# Fitting an antibody to the strands of a bacterial ROF protein

A surface that mixes oily side chains with amides and charges poses a chemical problem: a binder must cover the nonpolar parts without stranding polar groups away from water. Here that surface lies mostly on the strands of a bacterial protein of the modulator of Rho-dependent transcription termination (ROF) superfamily, and the binder is an antibody Fv.

Target sequence: MLDCDKHDYIEIVCLYRYPLLLTLHNGDMLSGTAIDTRYNATRQECLVLQQQSTQQLLPLSQIRQLKVTVDNPHLQQLIF

Starting binder: VH: QITLKESGPTLVKPTQTLTLTCTFSGFSSSDSSPSASWIRQPPGKALEWLASIDIFGNKYYNPSLKSRLTVTKDTSKNQVVLTMTNMDPVDTATYYCARQRGGGLAYWGQGTLVTVSS VL: DIQMTQSPSSLSTSVGDRVTITCRASQDIINILAWYQQKPGKAPKLLIYDADKLQSGVASRFSGSGSGTDFTFTISSLQPEDVATYFCQQLFTMEGTFGQGTKLEIK

Here is the predicted structure of the unmutated complex.
């Protein structure tokens, strides 16, 4: 379960459309822009990640670390 | 634990197309579909990143080589494939596949030396 | 794209000496930088990730520091088995650029 502080930061990155670098628990990396959150078909809360020309659903439970790749007043990184 | 192995030809002629396959084994139930980076190293020279493919299939290419590179994956075979067109003797190098874990490329194949000569 | 400038290109020093190698990124990469050791005929081995975190199984004489654009790799007391080429890599982008490498030898 994601705590309240982490949900607030997720909302911020979605609101401001920050470019992100995500590291997953298995070590894989993804880059993209968070647009929103929504539940997938298996009722997992997901980040809606814009990549190149497509949008992907990424379960929040798979994310180990989120880094914001631009200077901003809110956060540089979030560790899940 | 995950292991990686490169396979493909070790000798190609100038202008030919090189196709290399990275085969993954040792996936646990928590691992996602294969993602990988391809890196080459000419003898005695620096490592040069070539291409990567992420878990969603998005492809990333070295801008200086982009017109010659294609990376693809076959999740059912646990393979990632690199194709490089119009090979030249300057492309002689050891070619590695690698996979990121923990903030770096923690898993590397043994590498395969590809020689490009007449 | 992000360029990584590594220095020195080669270094010759004595067993027991402190070794320092630097990498400079062409833009701010926060701390998303890795250091590798490569011995002849072998694939690179990850030593340091996130600029200053030691990879599991790596000797404590290896360390890293820095953030932003300037990063340092240190061997506190050089051992004979540390003769290798060392590379930095930025992982701030999916294009994972490497430094040019530093060849370390014992004189």
């Amino acid at each position: 379960m994601l705590d309240c502080d982490k949900h607030d930061y997720i909302e911020i990155v979605c609101l401001y459309r920050y470019p992100l670098l995500l590291t997953l628990h298995n070590g894989d990396m993804l880059s993209g822009t968070a647009i929103d959150t929504r539940y997938n078909a298996t009722r997992q809360e997901c980040l809606v990640l814009q990549q190149q020309s497509t949008q992907q659903l990424l379960p929040l439970s798979q994310i180990r670390q989120l880094k914001v790749t631009v200077d901003n007043p809110h956060l540089q990184q979030l560790i899940f | 634990q995950i292991t990686l192995k490169e396979s493909g030809p070790t000798l190609v002629k100038p202008t030919q197309t090189l196709t290399l396959t990275c085969t993954f084994s040792g996936f646990s139930s928590s691992d996602s579909s294969p993602s990988a980076s391809w890196i080459r190293q000419p003898p005695g020279k620096a490592l040069e990143w070539l291409a990567s493919i992420d878990i969603f299939g998005n492809k990333y290419y070295n801008p200086s080589l982009k017109s010659r590179l294609t990376v693809t994956k076959d999740t059912s075979k646990n393979q990632v494939v690199l194709t490089m067109t119009n090979m030249d003797p300057v492309d002689t190098a050891t070619y590695y596949c690698a996979r990121q874990r923990g903030g770096g490329l923690a898993y590397w194949g043994q590498g395969t030396l590809v020689t490009v000569s007449s | 794209d992000i360029q990584m400038t590594q220095s020195p290109s080669s270094l010759s020093t004595s067993v027991g000496d402190r070794v320092t190698i630097t990498c400079r990124a062409s833009q701010d990469i926060i701390n998303i930088l890795a250091w590798y050791q490569q011995k002849p005929g072998k694939a690179p081995k990850l030593l340091i990730y996130d600029a200053d975190k030691l990879q599991s199984g790596v000797a404590s004489r290896f360390s890293g520091s820095g953030s932003g654009t300037d990063f340092t790799f240190t061997i506190s007391s050089l051992q004979p088995e540390d003769v290798a080429t060392y590379f930095c890599q930025q992982l701030f982008t999916m294009e994972g650029t490497f430094g040019q490498g530093t060849k370390l030898e014992i004189k």

All structures and outcomes here are computed predictions, with nothing measured in a laboratory. Binder residues carry H: or L: for the heavy or light chain, target residues have no prefix, and numbering is sequential along each chain. Each variant is compared with the parent, the best design so far.

## The heavy-chain loops and their light-chain neighbours

H:Asn58, in CDR-H2, hydrogen-bonds to Gln51 and lies against both it and Gln52. How would binding shift with H:N58V? It is predicted to strengthen greatly, and this variant becomes the parent. Valine touches both glutamines without the hydrogen bond, suggesting that a compact nonpolar group suits their methylene stretches. Elsewhere, H:Gly102 gains a backbone-to-backbone hydrogen bond with Gly27, while L:Met94 leaves Met29 and Leu30.

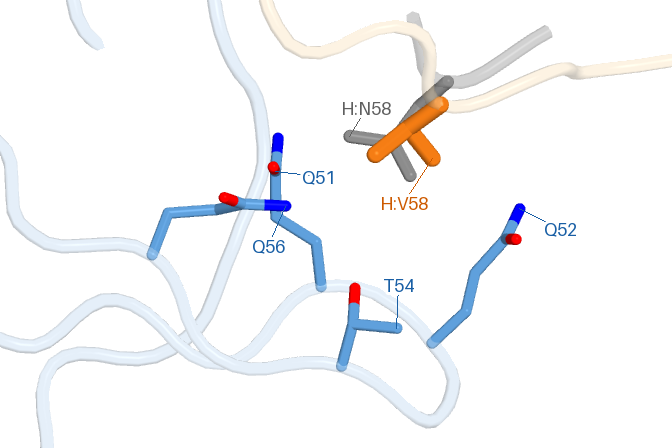
H:N58V near Gln51 and Gln52, with the old side chain gray, the new one orange and target residues blue. Only one of the repeated predictions is pictured each time, with dashes for its possible hydrogen bonds; some don't hold up in repeat predictions, and the text doesn't count them.

H:Arg101, in CDR-H3, bonds to the Asn26 backbone and touches Asn26 and Gly27, while L:Ile32, in CDR-L1, meets Leu21. Does the H:R101H + L:I32V variant lose affinity? No, it gains predicted affinity, and both edits carry forward. Histidine keeps the hydrogen bond and the Gly27 contact, and valine still reaches Leu21. These similar contacts neither explain the gain nor show which edit supplies it.

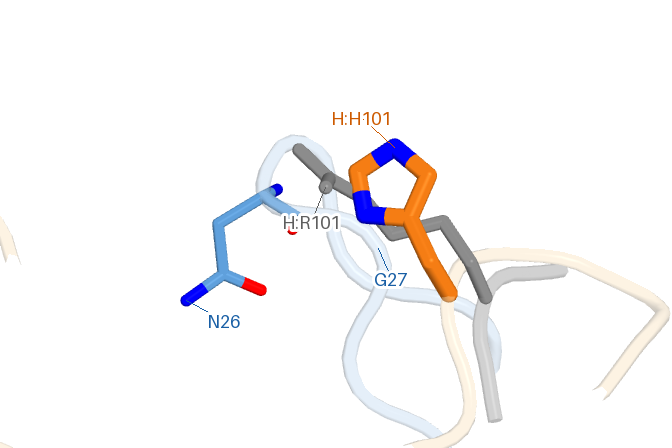
H:R101H beside Asn26 and Gly27.

H:Val58 rests against Gln51 and Gln52, and nearby H:Tyr60 only grazes those two and Ser31. Does H:V58S + H:Y60A leave affinity intact? No, predicted affinity drops sharply, and the parent stays. Serine touches only Gln51, alanine makes no lasting contact, and L:Met94 loses Ser31. Shrinking both side chains probably leaves this patch poorly covered, though their shares are unknown.

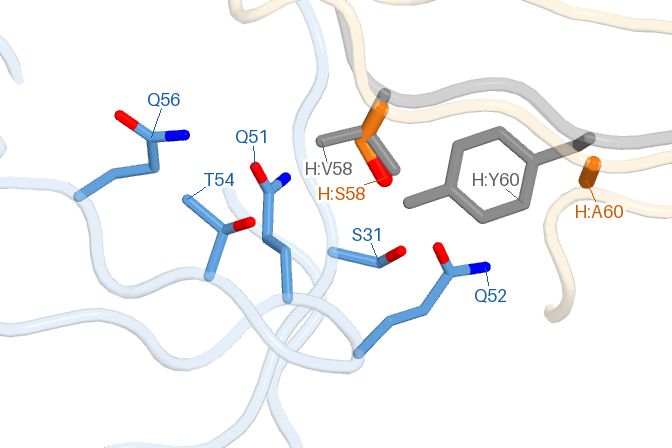
H:V58S + H:Y60A near Ser31, Gln51 and Gln52.

H:Ile55, in CDR-H2, lies against Asp28 and Leu30, while H:His101 bonds to the Asn26 backbone and touches Gly27. Is H:I55L + H:H101R an upgrade or a downgrade? A predicted downgrade, so neither edit is kept. Leucine has the same partners, and arginine adds packing against Asn26. Altered branching or the returning arginine could be responsible; the contacts do not say which.

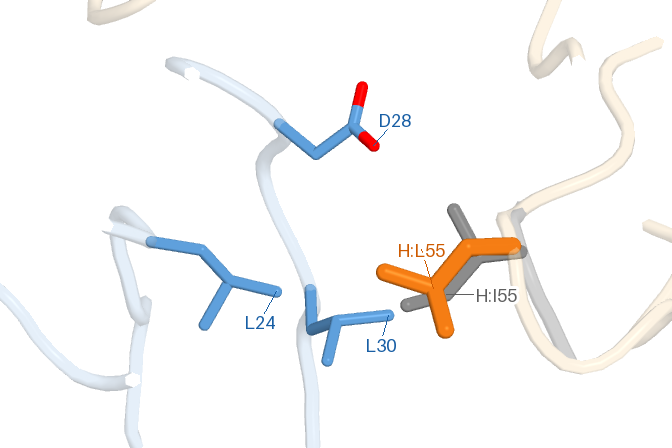
H:I55L near Leu24, Asp28 and Leu30.

## CDR-H3 and CDR-L1

L:Asn31 hydrogen-bonds to Lys67, while H:His101 holds the Asn26 backbone beside Gly27. Which direction does binding move with H:H101P + L:N31D? Predicted binding stays about flat, and the parent stands. Proline touches Gly27 but cannot donate a hydrogen bond, while aspartate forms a salt bridge with Lys67. The effects may cancel, or both may be small.

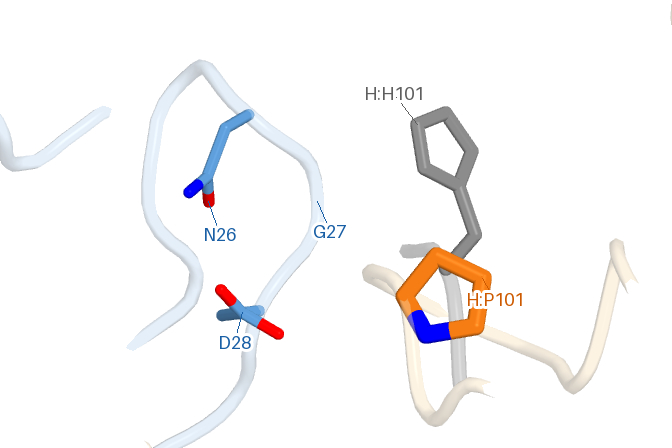
H:H101P beside Asn26, Gly27 and Asp28.

H:Tyr60 brushes Ser31, Gln51 and Gln52, and L:Val32 sits against Leu21. Does H:Y60H + L:V32W bind more tightly than the parent? No, it is predicted to bind far less tightly and is set aside. Histidine skims Ser31 and Gln52, and tryptophan spans Leu21, Lys67 and Thr69. The hydrogen bonds from H:Gly102 to Gly27 and L:Asn31 to Lys67 disappear. The bulky indole may displace its neighbours, but losing the tyrosine could also matter.

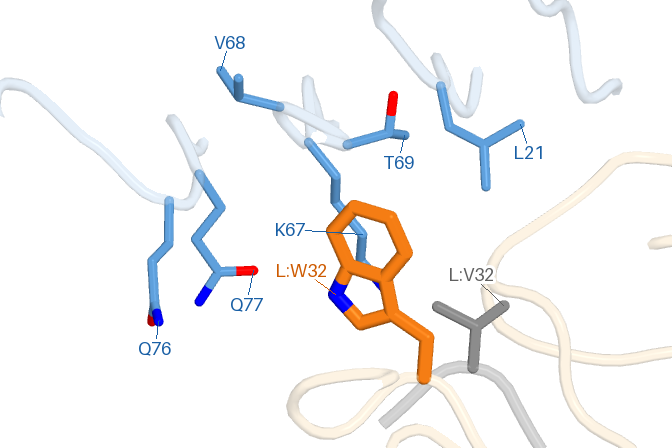
L:V32W near Leu21, Lys67 and Thr69.

H:Gln100, in CDR-H3, lies against Met29, and L:Asn31 bonds to Lys67. How would binding shift with H:Q100W + L:N31D? It is expected to strengthen, and this variant becomes the parent. Tryptophan meets Met29, aspartate makes a salt bridge with Lys67, and L:Met94 gains Leu30. Aromatic faces often suit methionine, and the earlier pair containing L:N31D brings no gain. That hints at a role for tryptophan, but neither edit is tested alone.

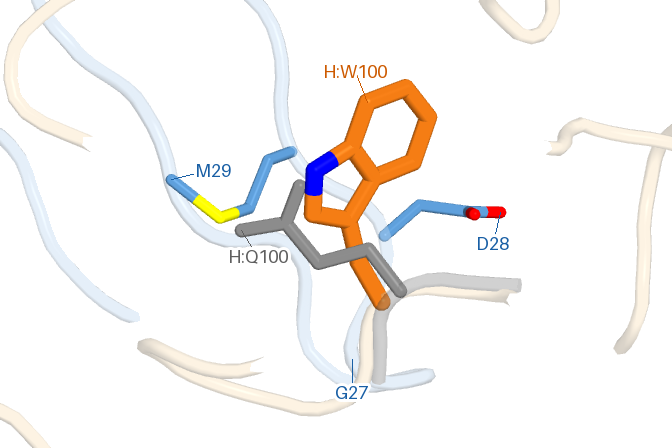
H:Q100W beside Gly27, Asp28 and Met29.

## The target's glutamines and charges

H:Val58 sits against Gln51 and Gln52. Does the H:V58Y variant lose affinity? Yes, predicted affinity is lost, so valine stays. Tyrosine touches both glutamines and bonds to Gln52, H:Tyr60 bonds to Ser31, and L:Met94 reaches Met29. However, the H:Lys59 backbone loses its bond to Gln52. The larger ring probably disturbs the loop's fit more than the new bonds can repay.

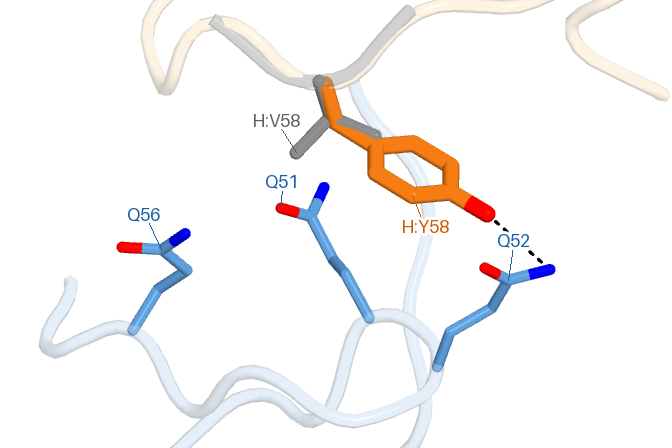
H:V58Y near Gln51, Gln52 and Gln56.

L:Asp31 forms a salt bridge with Lys67. Does L:D31Y leave affinity intact? No, computed affinity drops, and aspartate is retained. Tyrosine lies along Lys67 and bonds to Gln77, while L:Ile30 loses Gln76 and H:His101 loses its Asn26 bond. A neutral ring seems a poor exchange for an opposite charge beside this lysine.

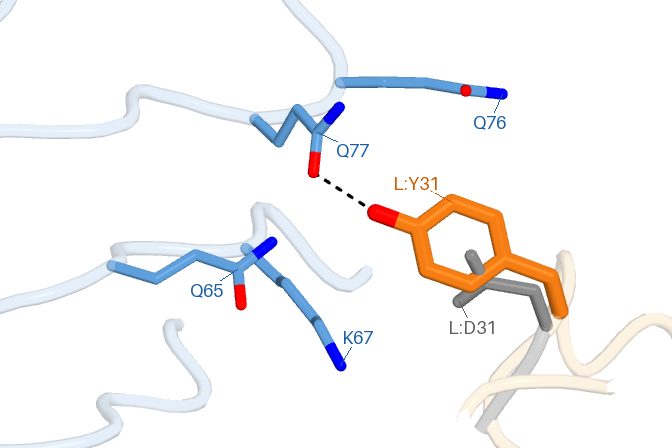
L:D31Y near Lys67, Gln76 and Gln77.

H:Ser35, in CDR-H1, hydrogen-bonds to Asp28. Is H:S35G an upgrade or a downgrade? Neither; the prediction is a sideways move, and serine stays. Glycine bonds to Asp28 through its backbone, which may make the hydroxyl dispensable. Meanwhile, H:Arg99 replaces H:His101 as the partner of the Asn26 backbone.

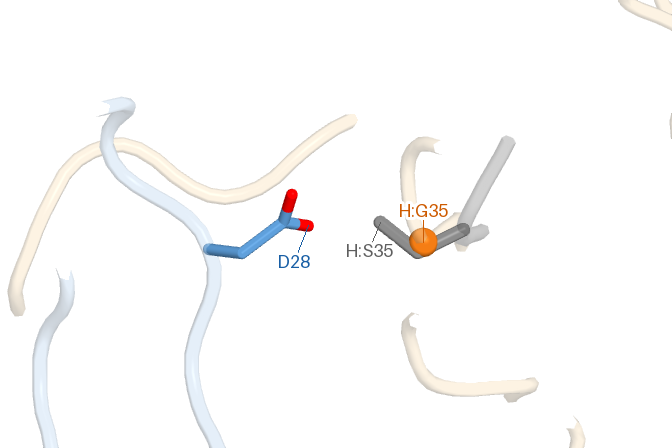
H:S35G beside Asp28.

H:Asp54, in CDR-H2, touches Leu30 and bonds to Gln51, while L:Phe92, in CDR-L3, covers Thr69. Which direction does binding move with H:D54V + L:F92V? Steeply downward in the prediction, so the parent remains. L:Val92 still meets Thr69, which L:Ile30 now reaches too, but H:Val54 only skims Met29, Leu30 and Gln51. H:Ile55 loses both its partners, and H:His101 its hydrogen bond. The aspartate may help seat CDR-H2, although the light-chain edit could share the cost.

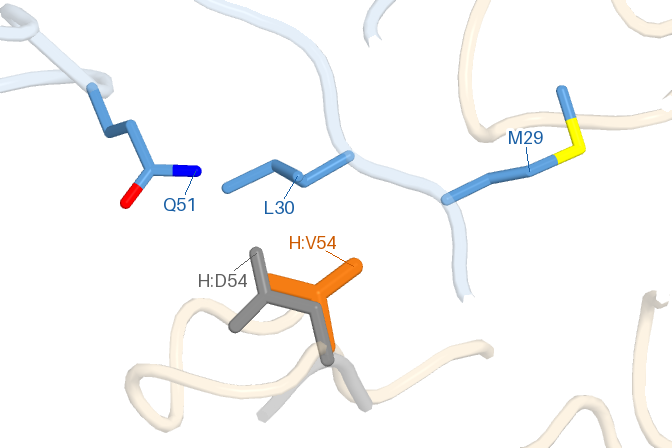
H:D54V near Met29, Leu30 and Gln51.

## Around the Asn26 loop

H:His101 bonds to the Asn26 backbone and touches Gly27. Does the H:H101Y variant bind more tightly than the parent? No, it is modelled to bind about as tightly, and histidine stays. Tyrosine rests against both residues without the bond, suggesting that the bond contributes little or that packing can replace it.

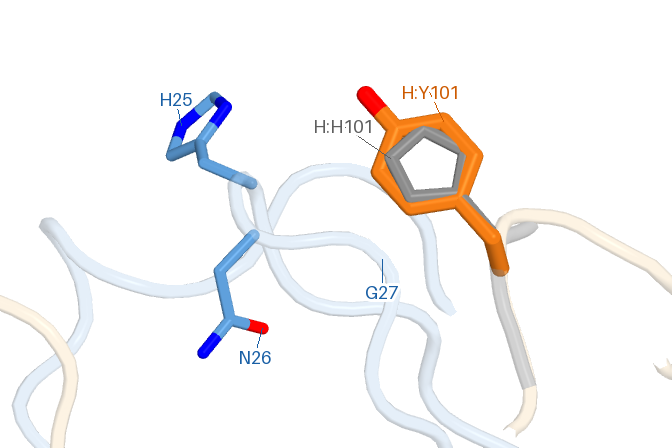
H:H101Y beside His25, Asn26 and Gly27.

H:Asp31, in CDR-H1, makes only glancing contact with Asn26. How would binding shift with H:D31Q? It is predicted to stay about level, and the edit is not kept. Glutamine finds no steady partner, and H:His101 loses its Asn26 bond. This position probably lies too far out for the swap to matter.

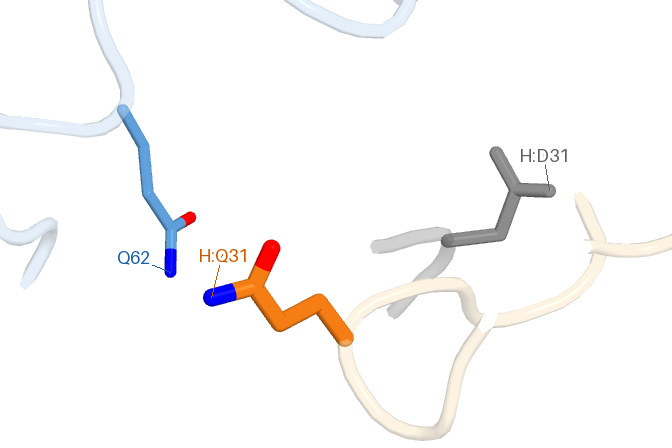
H:D31Q with Gln62, the old binder laid onto the new pose.

## The Leu30 patch and the interface rim

H:Phe56, in CDR-H2, covers Leu30 and Gln56, and H:Gly102 pairs backbones with Gly27. Does H:F56L + H:G102R lose affinity? Yes, predicted affinity falls, and the parent stands. Both positions keep those contacts, but the new arginine approaches Arg64, and H:His101 loses its Asn26 bond. Charge repulsion, the smaller surface of leucine, or both could account for the loss.

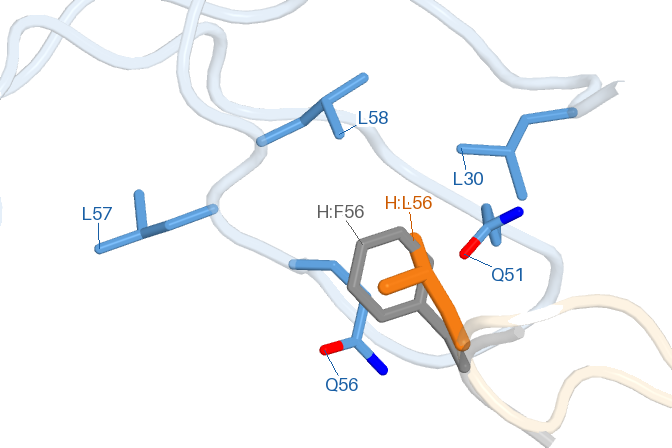
H:F56L near Leu30, Gln56 and Leu58.

While H:Phe56 lies against Leu30 and Gln56, L:Leu91 in CDR-L3 just brushes Leu21 and Met29. Does H:F56Y + L:L91F leave affinity intact? Yes, predicted affinity is essentially intact, though neither edit carries forward. Both new rings keep the old partners, and L:Met94 gains Met29. Tyrosine presumably offers a similar aromatic face, while L:Phe91 remains marginal.

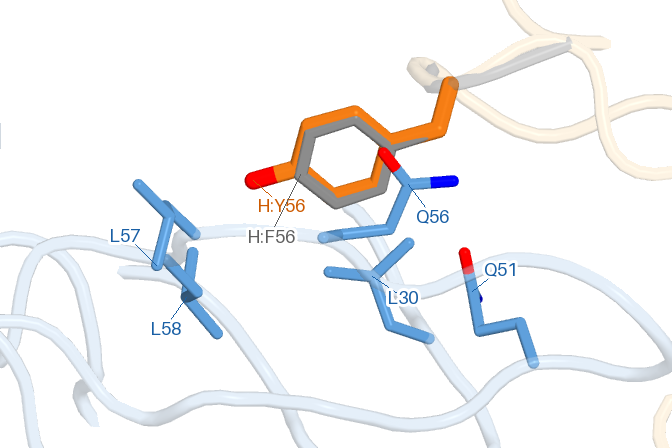
H:F56Y near Leu30, Gln56 and Leu58.

H:His101 engages the Asn26 backbone and Gly27, and L:Ile30, in CDR-L1, touches Gln76. Is H:H101A + L:I30N an upgrade or a downgrade? Neither, by prediction, so the parent is retained. Alanine scarcely reaches Gly27, asparagine grazes Lys67, and L:Met94 gains Met29, while L:Asp50 loses its salt bridge with Lys67. The contacts do not explain why these losses cost so little.

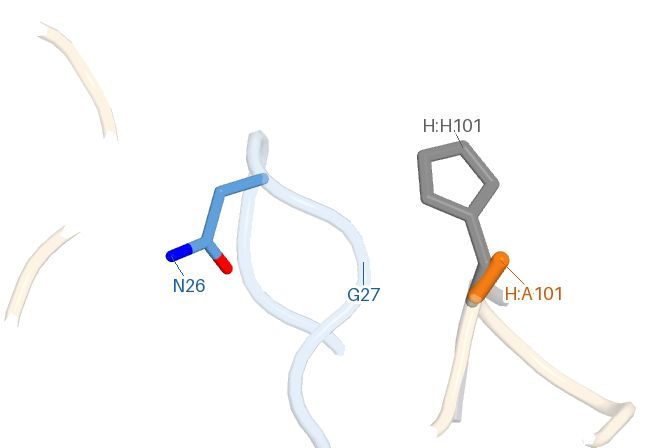
H:H101A beside Asn26 and Gly27.

## The whole interface

The best design overall carries H:N58V + H:Q100W + H:R101H + L:N31D + L:I32V. It is predicted to bind far better than the start, and its interface is modelled with confidence.

Final binder: VH: QITLKESGPTLVKPTQTLTLTCTFSGFSSSDSSPSASWIRQPPGKALEWLASIDIFGVKYYNPSLKSRLTVTKDTSKNQVVLTMTNMDPVDTATYYCARWHGGGLAYWGQGTLVTVSS VL: DIQMTQSPSSLSTSVGDRVTITCRASQDIIDVLAWYQQKPGKAPKLLIYDADKLQSGVASRFSGSGSGTDFTFTISSLQPEDVATYFCQQLFTMEGTFGQGTKLEIK

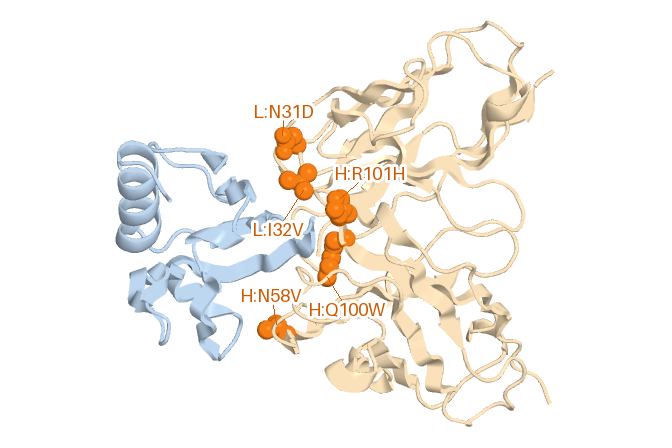
The final complex, with the target pale blue, the binder pale orange and side chains that differ from the start as orange spheres.

The predictions favor a close-fitting CDR-H2 over Leu30 and the nearby glutamines. The clearest preference is for compact, nonpolar valine at H:58. Paired edits more tentatively support keeping polar H:Asp54, branched H:Ile55, an aromatic ring at H:56 and H:Tyr60.

In CDR-H3, the favored design sets H:Trp100 against Met29, pairs H:Arg99 with Asp28 (a salt bridge never edited here) and bonds the H:Gly102 backbone to Gly27. H:101 tolerates several side chains, though both comparisons involving arginine go against it. On the light chain, the predictions favor an acid at L:31 facing Lys67 and, less certainly, a small nonpolar residue at L:32 against Leu21.

They argue against asparagine or tyrosine at H:58 and tyrosine at L:31, even though each makes a hydrogen bond. Paired edits also caution against great bulk at L:32, valine at H:54 and positive charge near Arg64.